Interviewer: What surface does this minibinder cover?

Designer: Two helices and their neighbouring loops on an MPN domain-containing protein from Flavobacteriaceae, a surface mixing hydrophobic and charged side chains. All structures and effects on binding here are computed, not measured.

Interviewer: The target sequence is: MKRIATFRDYLGELTVTYKRTEKFIKKIGSSQDAAEFMRPYFEQCMDHQEEFKVLHLNNSNQVVNIHHVSSGSDVGTVVDVKAVVRNILHINTKSAILIHNHPSGGTKFSQSDIDLTRKIKEACLLFDIVVLDSLIITRETYRSMADEGVI

The 91-residue starting binder is: GEEELRAELDSILERLDKAANDPDLAEEFKEAAAELIDFYQKHKGPRLAAVFPSPVAYLAFEILVSFFELPDVSVENAADVFKRFYRKLNQ

The two are predicted to dock like this:
């Protein structure tokens, strides 16, 4: 018997939230679509804690999983690049969007945010996985690294 | 250091060799595991830097190891991941 991959996320939260509804297929066509889709998943942390999440997309840009990677203080979030990439491989998706929030309301991309995004993007590319974008979400707005030519 | 990294590689190879000889696993997975073992043995040397042409290639190897430590990796997915990794190492 072939093994079936049934454990997608050690945090478990997003697996339950994304639990199958045969009729729901959300397609992501823009950074705005991604931000709008992801905003509810940041509601509990929006104003007080940074969280880092990865949106997993299939070849038709449809959402197949949301991975909650880490939570941190307002001064930063520690992201394990190996964990990000291995879970994308485990879900077996070909593209991903990175998302984190800024409780302060600031939308400036720090050098640390940019460096992390580039490292994840480079590591994913070794497995032919495309990191399409990295988003900052705040209470008021969002910003996209891809839209601004940062990545 | 180098000694710790080599110990990790030896441990990974032991797990891959066990997988390659497991009669309950699909042939595609066994073939992928055998190819990775062959790659490591072919490039085995006194310095790991000579095995991996760049720090990014070594990172890709660490990611592969971490992936196979997951408890419920599907056989089809494992074979696909091995093939992608093996292709990158031969470039």
């Amino acid at each position: 018997m072939k093994r079936i991959a049934t454990f997608r996320d050690y945090l478990g939260e997003l697996t339950v939230t994304y639990k199958r509804t045969e009729k729901f297929i959300k397609k992501i066509g823009s950074s705005q679509d991604a931000a709008e889709f992801m905003r509810p998943y940041f509601e509990q942390c929006m104003d007080h804690q940074e969280e880092f999440k990865v949106l997993h997309l299939n070849n038709s840009n449809q959402v197949v999983n949301i991975h909650h990677v880490s939570s941190g203080s307002d001064v930063g979030t520690v992201v394990d690049v190996k964990a990000v990439v291995r879970n994308i491989l485990h879900i077996n998706t070909k593209s991903a969007i990175l998302i984190h929030n800024h409780p302060s309301g600031g939308t400036k991309f720090s050098q640390s945010d940019i460096d992390l995004t580039r490292k994840i993007k480079e590591a994913c590319l070794l497995f032919d996985i495309v990191v399409l974008d990295s988003l900052i979400i705040t209470r008021e707005t969002y910003r996209s690294m891809a839209d601004e030519g940062v990545i | 250091g180098e000694e710790e990294l080599r110990a990790e590689l030896d441990s990974i190879l032991e797990r891959l060799d066990k997988a390659a000889n497991d009669p309950d696993l699909a042939e595609e997975f066994k073939e992928a595991a055998a190819e990775l073992i062959d790659f490591y043995q072919k490039h085995k040397g006194p310095r790991l830097a000579a095995v991996f042409p760049s720090p990014v290639a070594y990172l890709a190897f660490e990611i592969l190891v971490s992936f196979f430590e997951l408890p419920d990796v599907s056989v089809e997915n494992a074979a696909d991941v091995f093939k992608r990794f093996y292709r990158k190492l031969n470039q």

What does S66→Y do for target engagement?

Designer: It is predicted to strengthen it greatly. The starting binder has no reliable placement, whereas this variant docks with Y66, in its fourth helix, against target K82 and R86. The ring plausibly rests on their long hydrocarbon stems. This becomes the baseline.

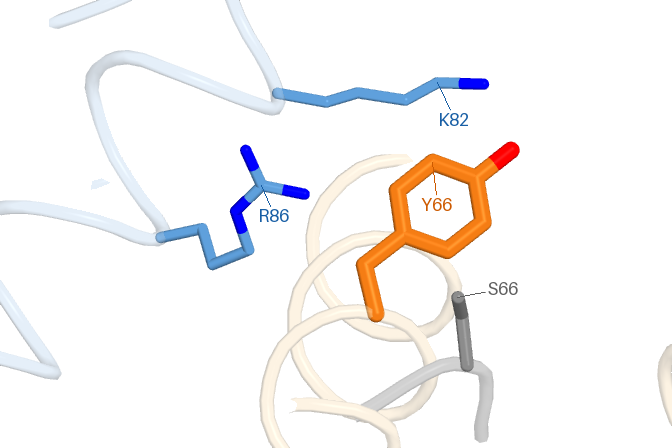
S66→Y beside target K82 and R86, with the old binder laid onto the new pose, the old side chain gray, the new orange and target residues blue. Dashes in these pictures mark polar contacts in a single prediction; the text counts only contacts that most of the models share.

Interviewer: What happens to affinity with K88→F?

Designer: Predicted affinity falls sharply. In the binder's fifth helix, K88 lies against target L126 and forms a salt bridge with target D128. Phenylalanine cannot pair with that charge, which may explain why the variant finds no convincing position.

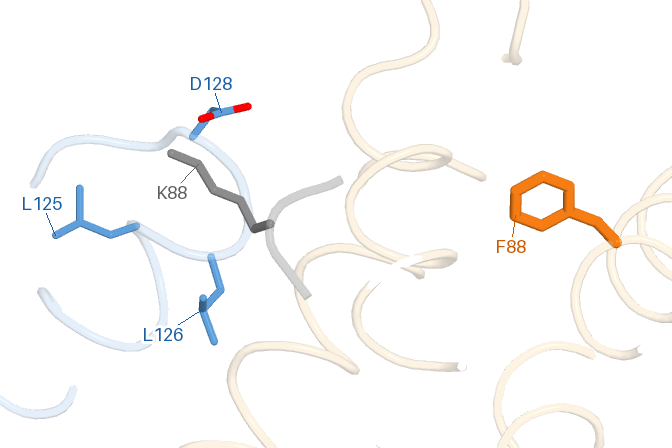
K88→F laid onto the baseline pose, near target L126 and D128.

Interviewer: Briefly, Y40→A, Y66→S, L70→E and R87→M, and binding?

Designer: Little predicted effect, so the baseline stays. A40 loses a glancing contact with target K82, and M87 loses the bridge to target D128. But S66 hydrogen-bonds to target R86, and loop residue E70 pairs with that arginine, though close to the target's like-charged E13. The binder shifts, and gains may offset losses.

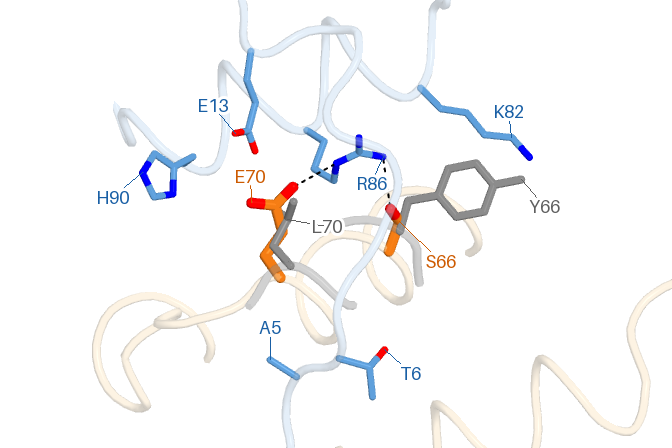
L70→E and Y66→S with target E13, K82, R86 and H90.

Interviewer: Can the I63→K variant out-bind the baseline?

Designer: No, it is predicted to fall far short. Binder I63 nestles against target K82, V85 and F127, and with lysine the docking becomes uncertain. Burying a positive charge beside another is probably costly.

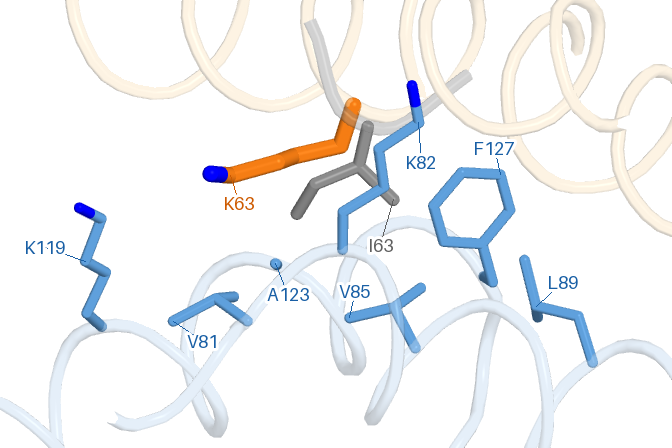
I63→K among target K82, V85 and F127.

Interviewer: How should F67→L affect engagement?

Designer: Essentially no change is expected, and it is not kept. Leucine preserves the ring's contacts with target L89 and H90 and adds R86, although binder I63 loses target F127. Aromaticity seems dispensable here.

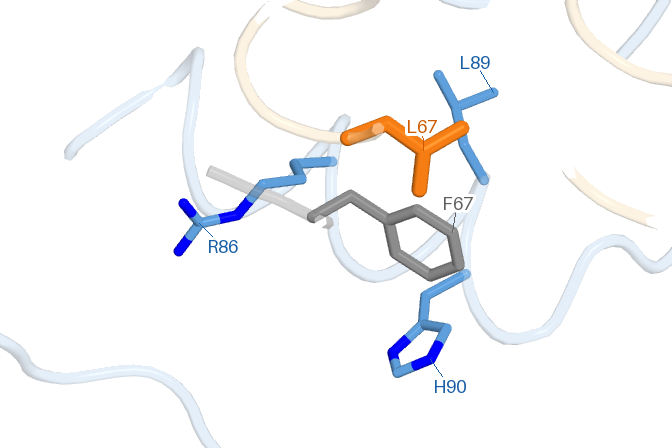
F67→L with target R86, L89 and H90.

Interviewer: Where does affinity go with A34→E, L59→E, E69→Y and K88→V?

Designer: Steeply down, in the prediction. Binder L59 rests on target K82 and K119, which glutamate only grazes. V88 still meets target L126 but cannot bridge to D128, while binder positions 34 and 69 make only faint contacts. The lost packing and bridge are suspects, but neither is isolated.

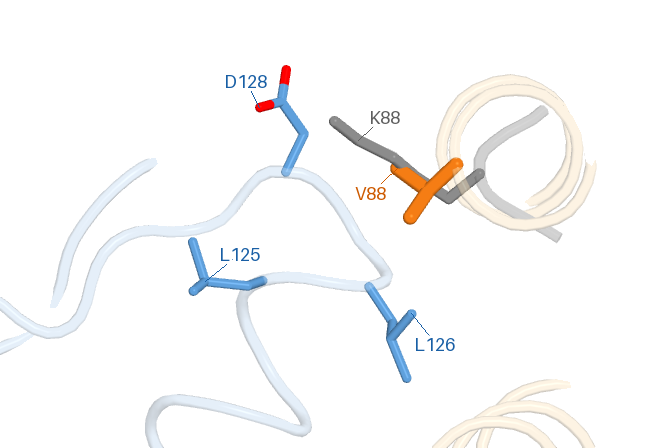
K88→V near target L126 and D128.

Interviewer: And binding with E27→L, K30→M, A60→E and L64→R?

Designer: Badly impaired, as modelled, with no dependable placement. Binder positions 27 and 30 have no lasting target contact, but A60 sits against target L126 and F127, and binder L64 also meets F127. Charges probably suit that oily patch poorly.

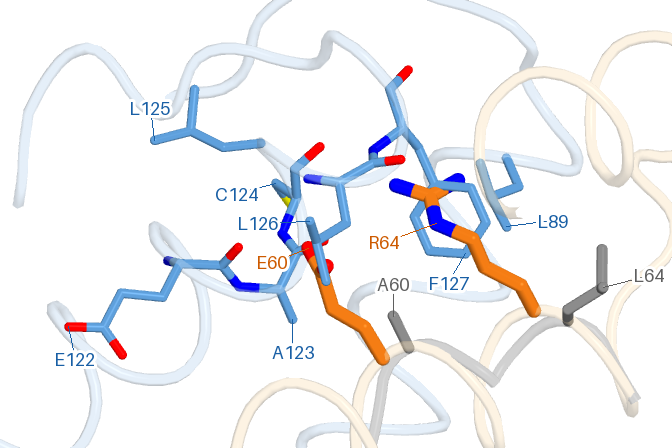
A60→E and L64→R laid onto the baseline pose, near target L126 and F127.

Interviewer: Can a variant with I63→L, L64→I, F68→V and R84→L beat the baseline?

Designer: No, its computed binding is far weaker and its docking unresolved. In the baseline, binder I63, L64 and R84 all touch target F127, while F68 makes no steady contact. Leucine cannot replace R84's hydrogen bonds to target N92 and the F127 backbone, though the reshaped hydrophobic side chains could also matter.

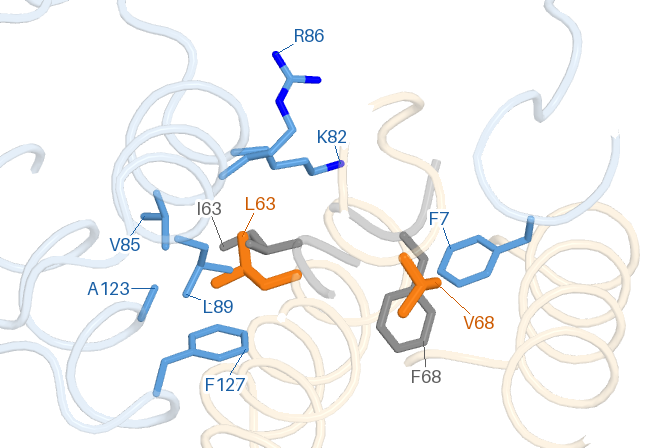
I63→L and F68→V laid onto the baseline pose, near target V85, L89 and F127.

Interviewer: What follows for engagement from L59→W, E62→D, F67→S and R84→V?

Designer: Much weaker engagement is predicted. The binder moves, and position 59 trades target K82 and K119 for A123. S67 loses target H90, V84 lacks the arginine's hydrogen bonds, and D62 retains the bridge to target K82. Several losses could share the blame.

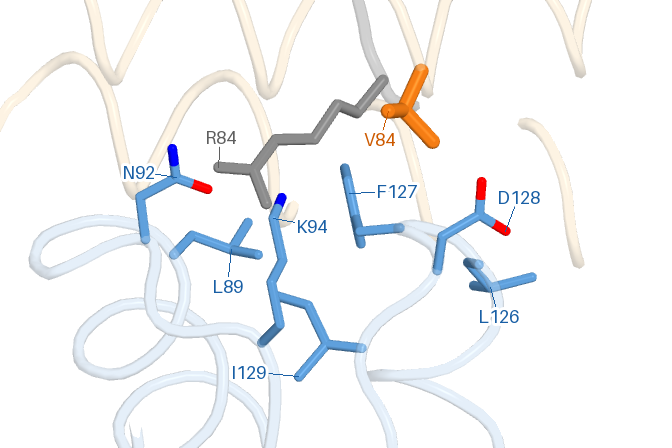
R84→V with target N92, F127 and D128.

Interviewer: What happens to affinity with R84→W alone?

Designer: Computed affinity drops heavily. Tryptophan lies against target F127 and D128, but the hydrogen bonds vanish, and binder R87 and K88 both lose their bridges to D128. Bulk apparently cannot replace this polar network.

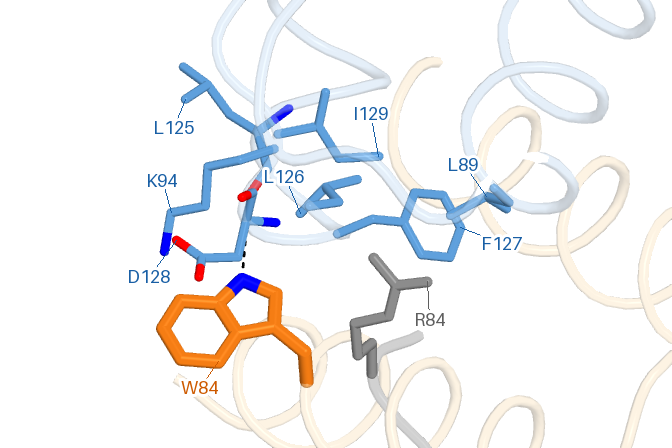
R84→W beside target F127 and D128.

Interviewer: In short, E62→A and binding?

Designer: A large predicted loss. Binder E62 lies along target K82 and pairs with its charge, whereas the alanine variant has no trustworthy placement. That suggests the pair helps position the fourth helix.

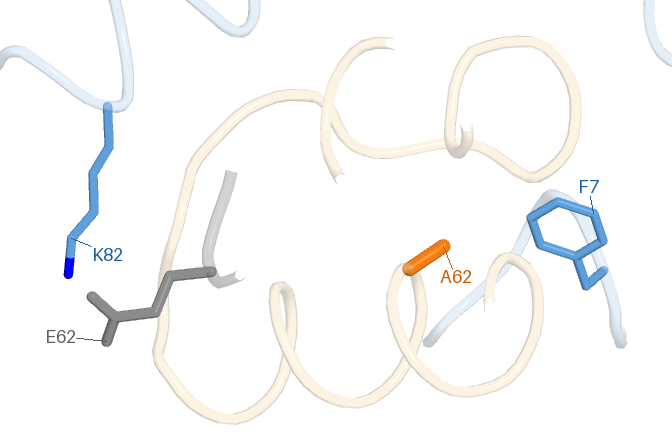
E62→A laid onto the baseline pose, near target F7 and K82.

Interviewer: Can E27→L, A57→S, R84→F and K88→L together out-bind the baseline?

Designer: No, they are expected to trail far behind. Binder L27 and S57 make no steady contact. F84 touches target D128 without the arginine's hydrogen bonds, and L88 merely brushes target L126, its salt bridge gone. The binder shifts, and the outcome fits the other losses at 84 and 88.

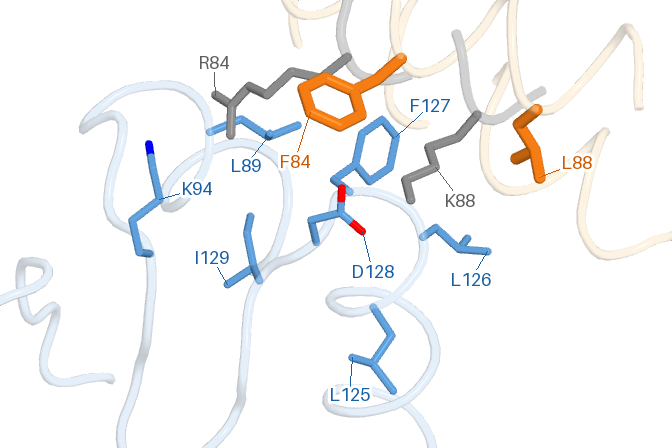
R84→F and K88→L with target L126, F127 and D128.

Interviewer: What is the consequence of A32→L, V56→I, Y66→S and F82→H for engagement?

Designer: Stronger engagement is predicted, and all four enter the baseline. Binder V56 touches target E122, A123 and L126, while isoleucine keeps only E122. S66 exchanges the tyrosine's packing for a hydrogen bond to target R86, and binder positions 32 and 82 make no lasting contact. These contacts do not explain the gain, but tyrosine is evidently unnecessary in this combination.

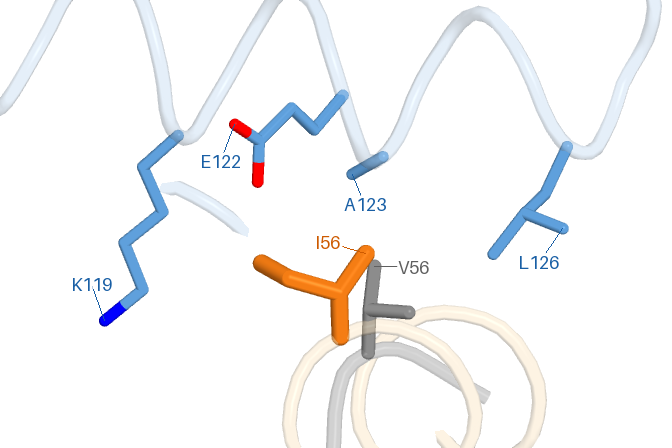
V56→I with target E122, A123 and L126.

Interviewer: How does affinity respond to D72→I, D80→F, F85→W and R87→K?

Designer: Modelled affinity falls. Loop residue I72 touches target H90 without aspartate's hydrogen bond, and K87 loses the bridge to target D128. F80 and W85 lie against target N92 and F127 respectively, but the binder shifts and its L70 leaves H90. Added bulk may not repay the lost polar contacts.

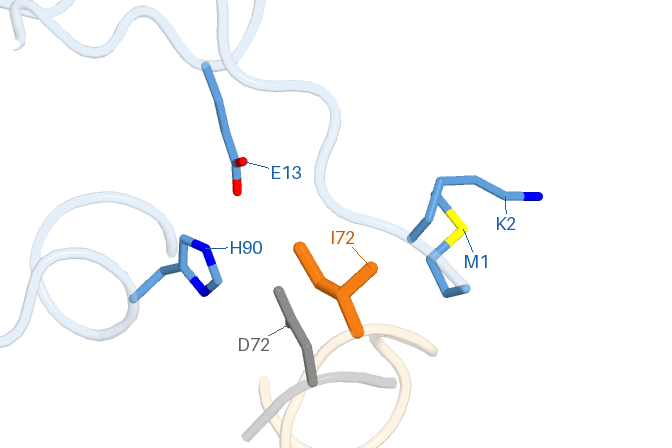
D72→I near target H90.

Interviewer: Briefly, E62→D and binding?

Designer: No appreciable predicted effect, so glutamate stays. The shorter acid still bridges to target K82, although the binder moves and its L59 loses that lysine. Given the alanine result, charge seems to matter more than length.

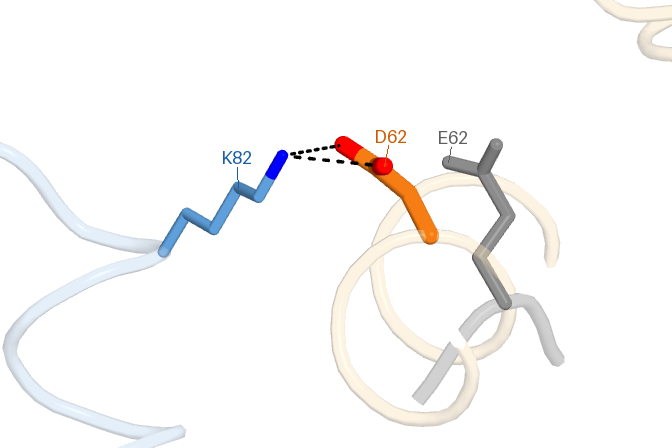
E62→D beside target K82.

Interviewer: Can the R87→H variant out-bind the baseline?

Designer: No, the prediction is about a tie, and arginine stays. Histidine gives up the bridge to target D128, so that bridge appears dispensable, perhaps because binder K88 supplies another.

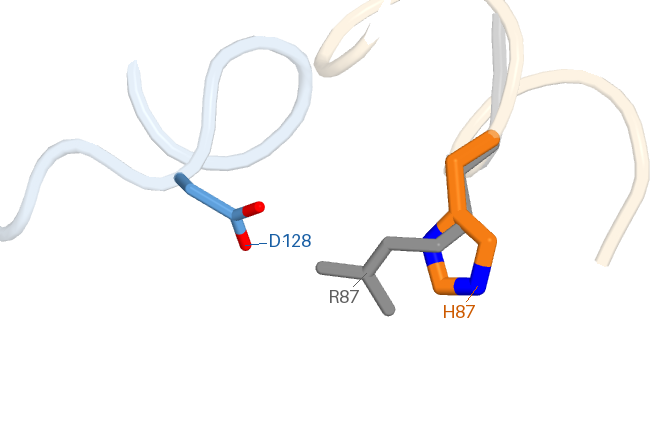
R87→H near target D128.

Interviewer: Which design comes out best overall?

Designer: The one carrying A32→L, V56→I and F82→H, with position 66 back to serine. It docks confidently and is predicted to bind far better than the start. Its sequence is: GEEELRAELDSILERLDKAANDPDLAEEFKELAAELIDFYQKHKGPRLAAVFPSPIAYLAFEILVSFFELPDVSVENAADVHKRFYRKLNQ

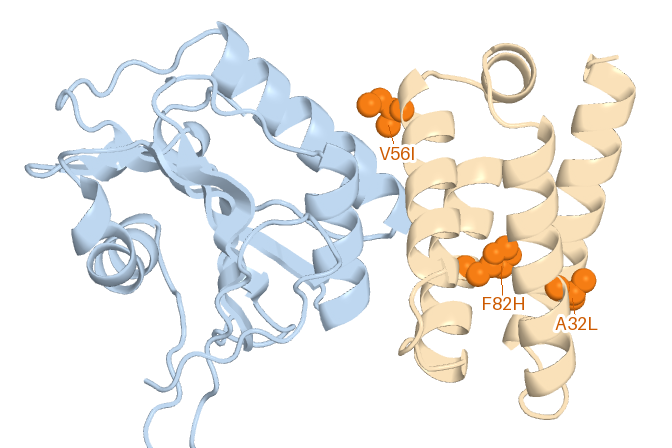
The final complex, target pale blue and binder pale orange, with side chains that differ from the start as orange spheres.

Interviewer: What does this target want from a binder?

Designer: The predictions favor a hydrophobic centre, with binder A60, I63, L64, V81 and F85 around target F127, and phenylalanine or leucine at 67 against target L89. At the rim they favor an acid at 62 for target K82, arginine at 84 for the target's F127 backbone, and lysine at 88 for target L126 and D128. Binder position 66 can meet target R86 with tyrosine or serine, depending on the other residues, and 87 is tolerant. They argue against lysine at 63, removing the acid at 62, and hydrophobic replacements at 84 or 88. Less directly, from combined substitutions, they also discourage charges at 59, 60 and 64.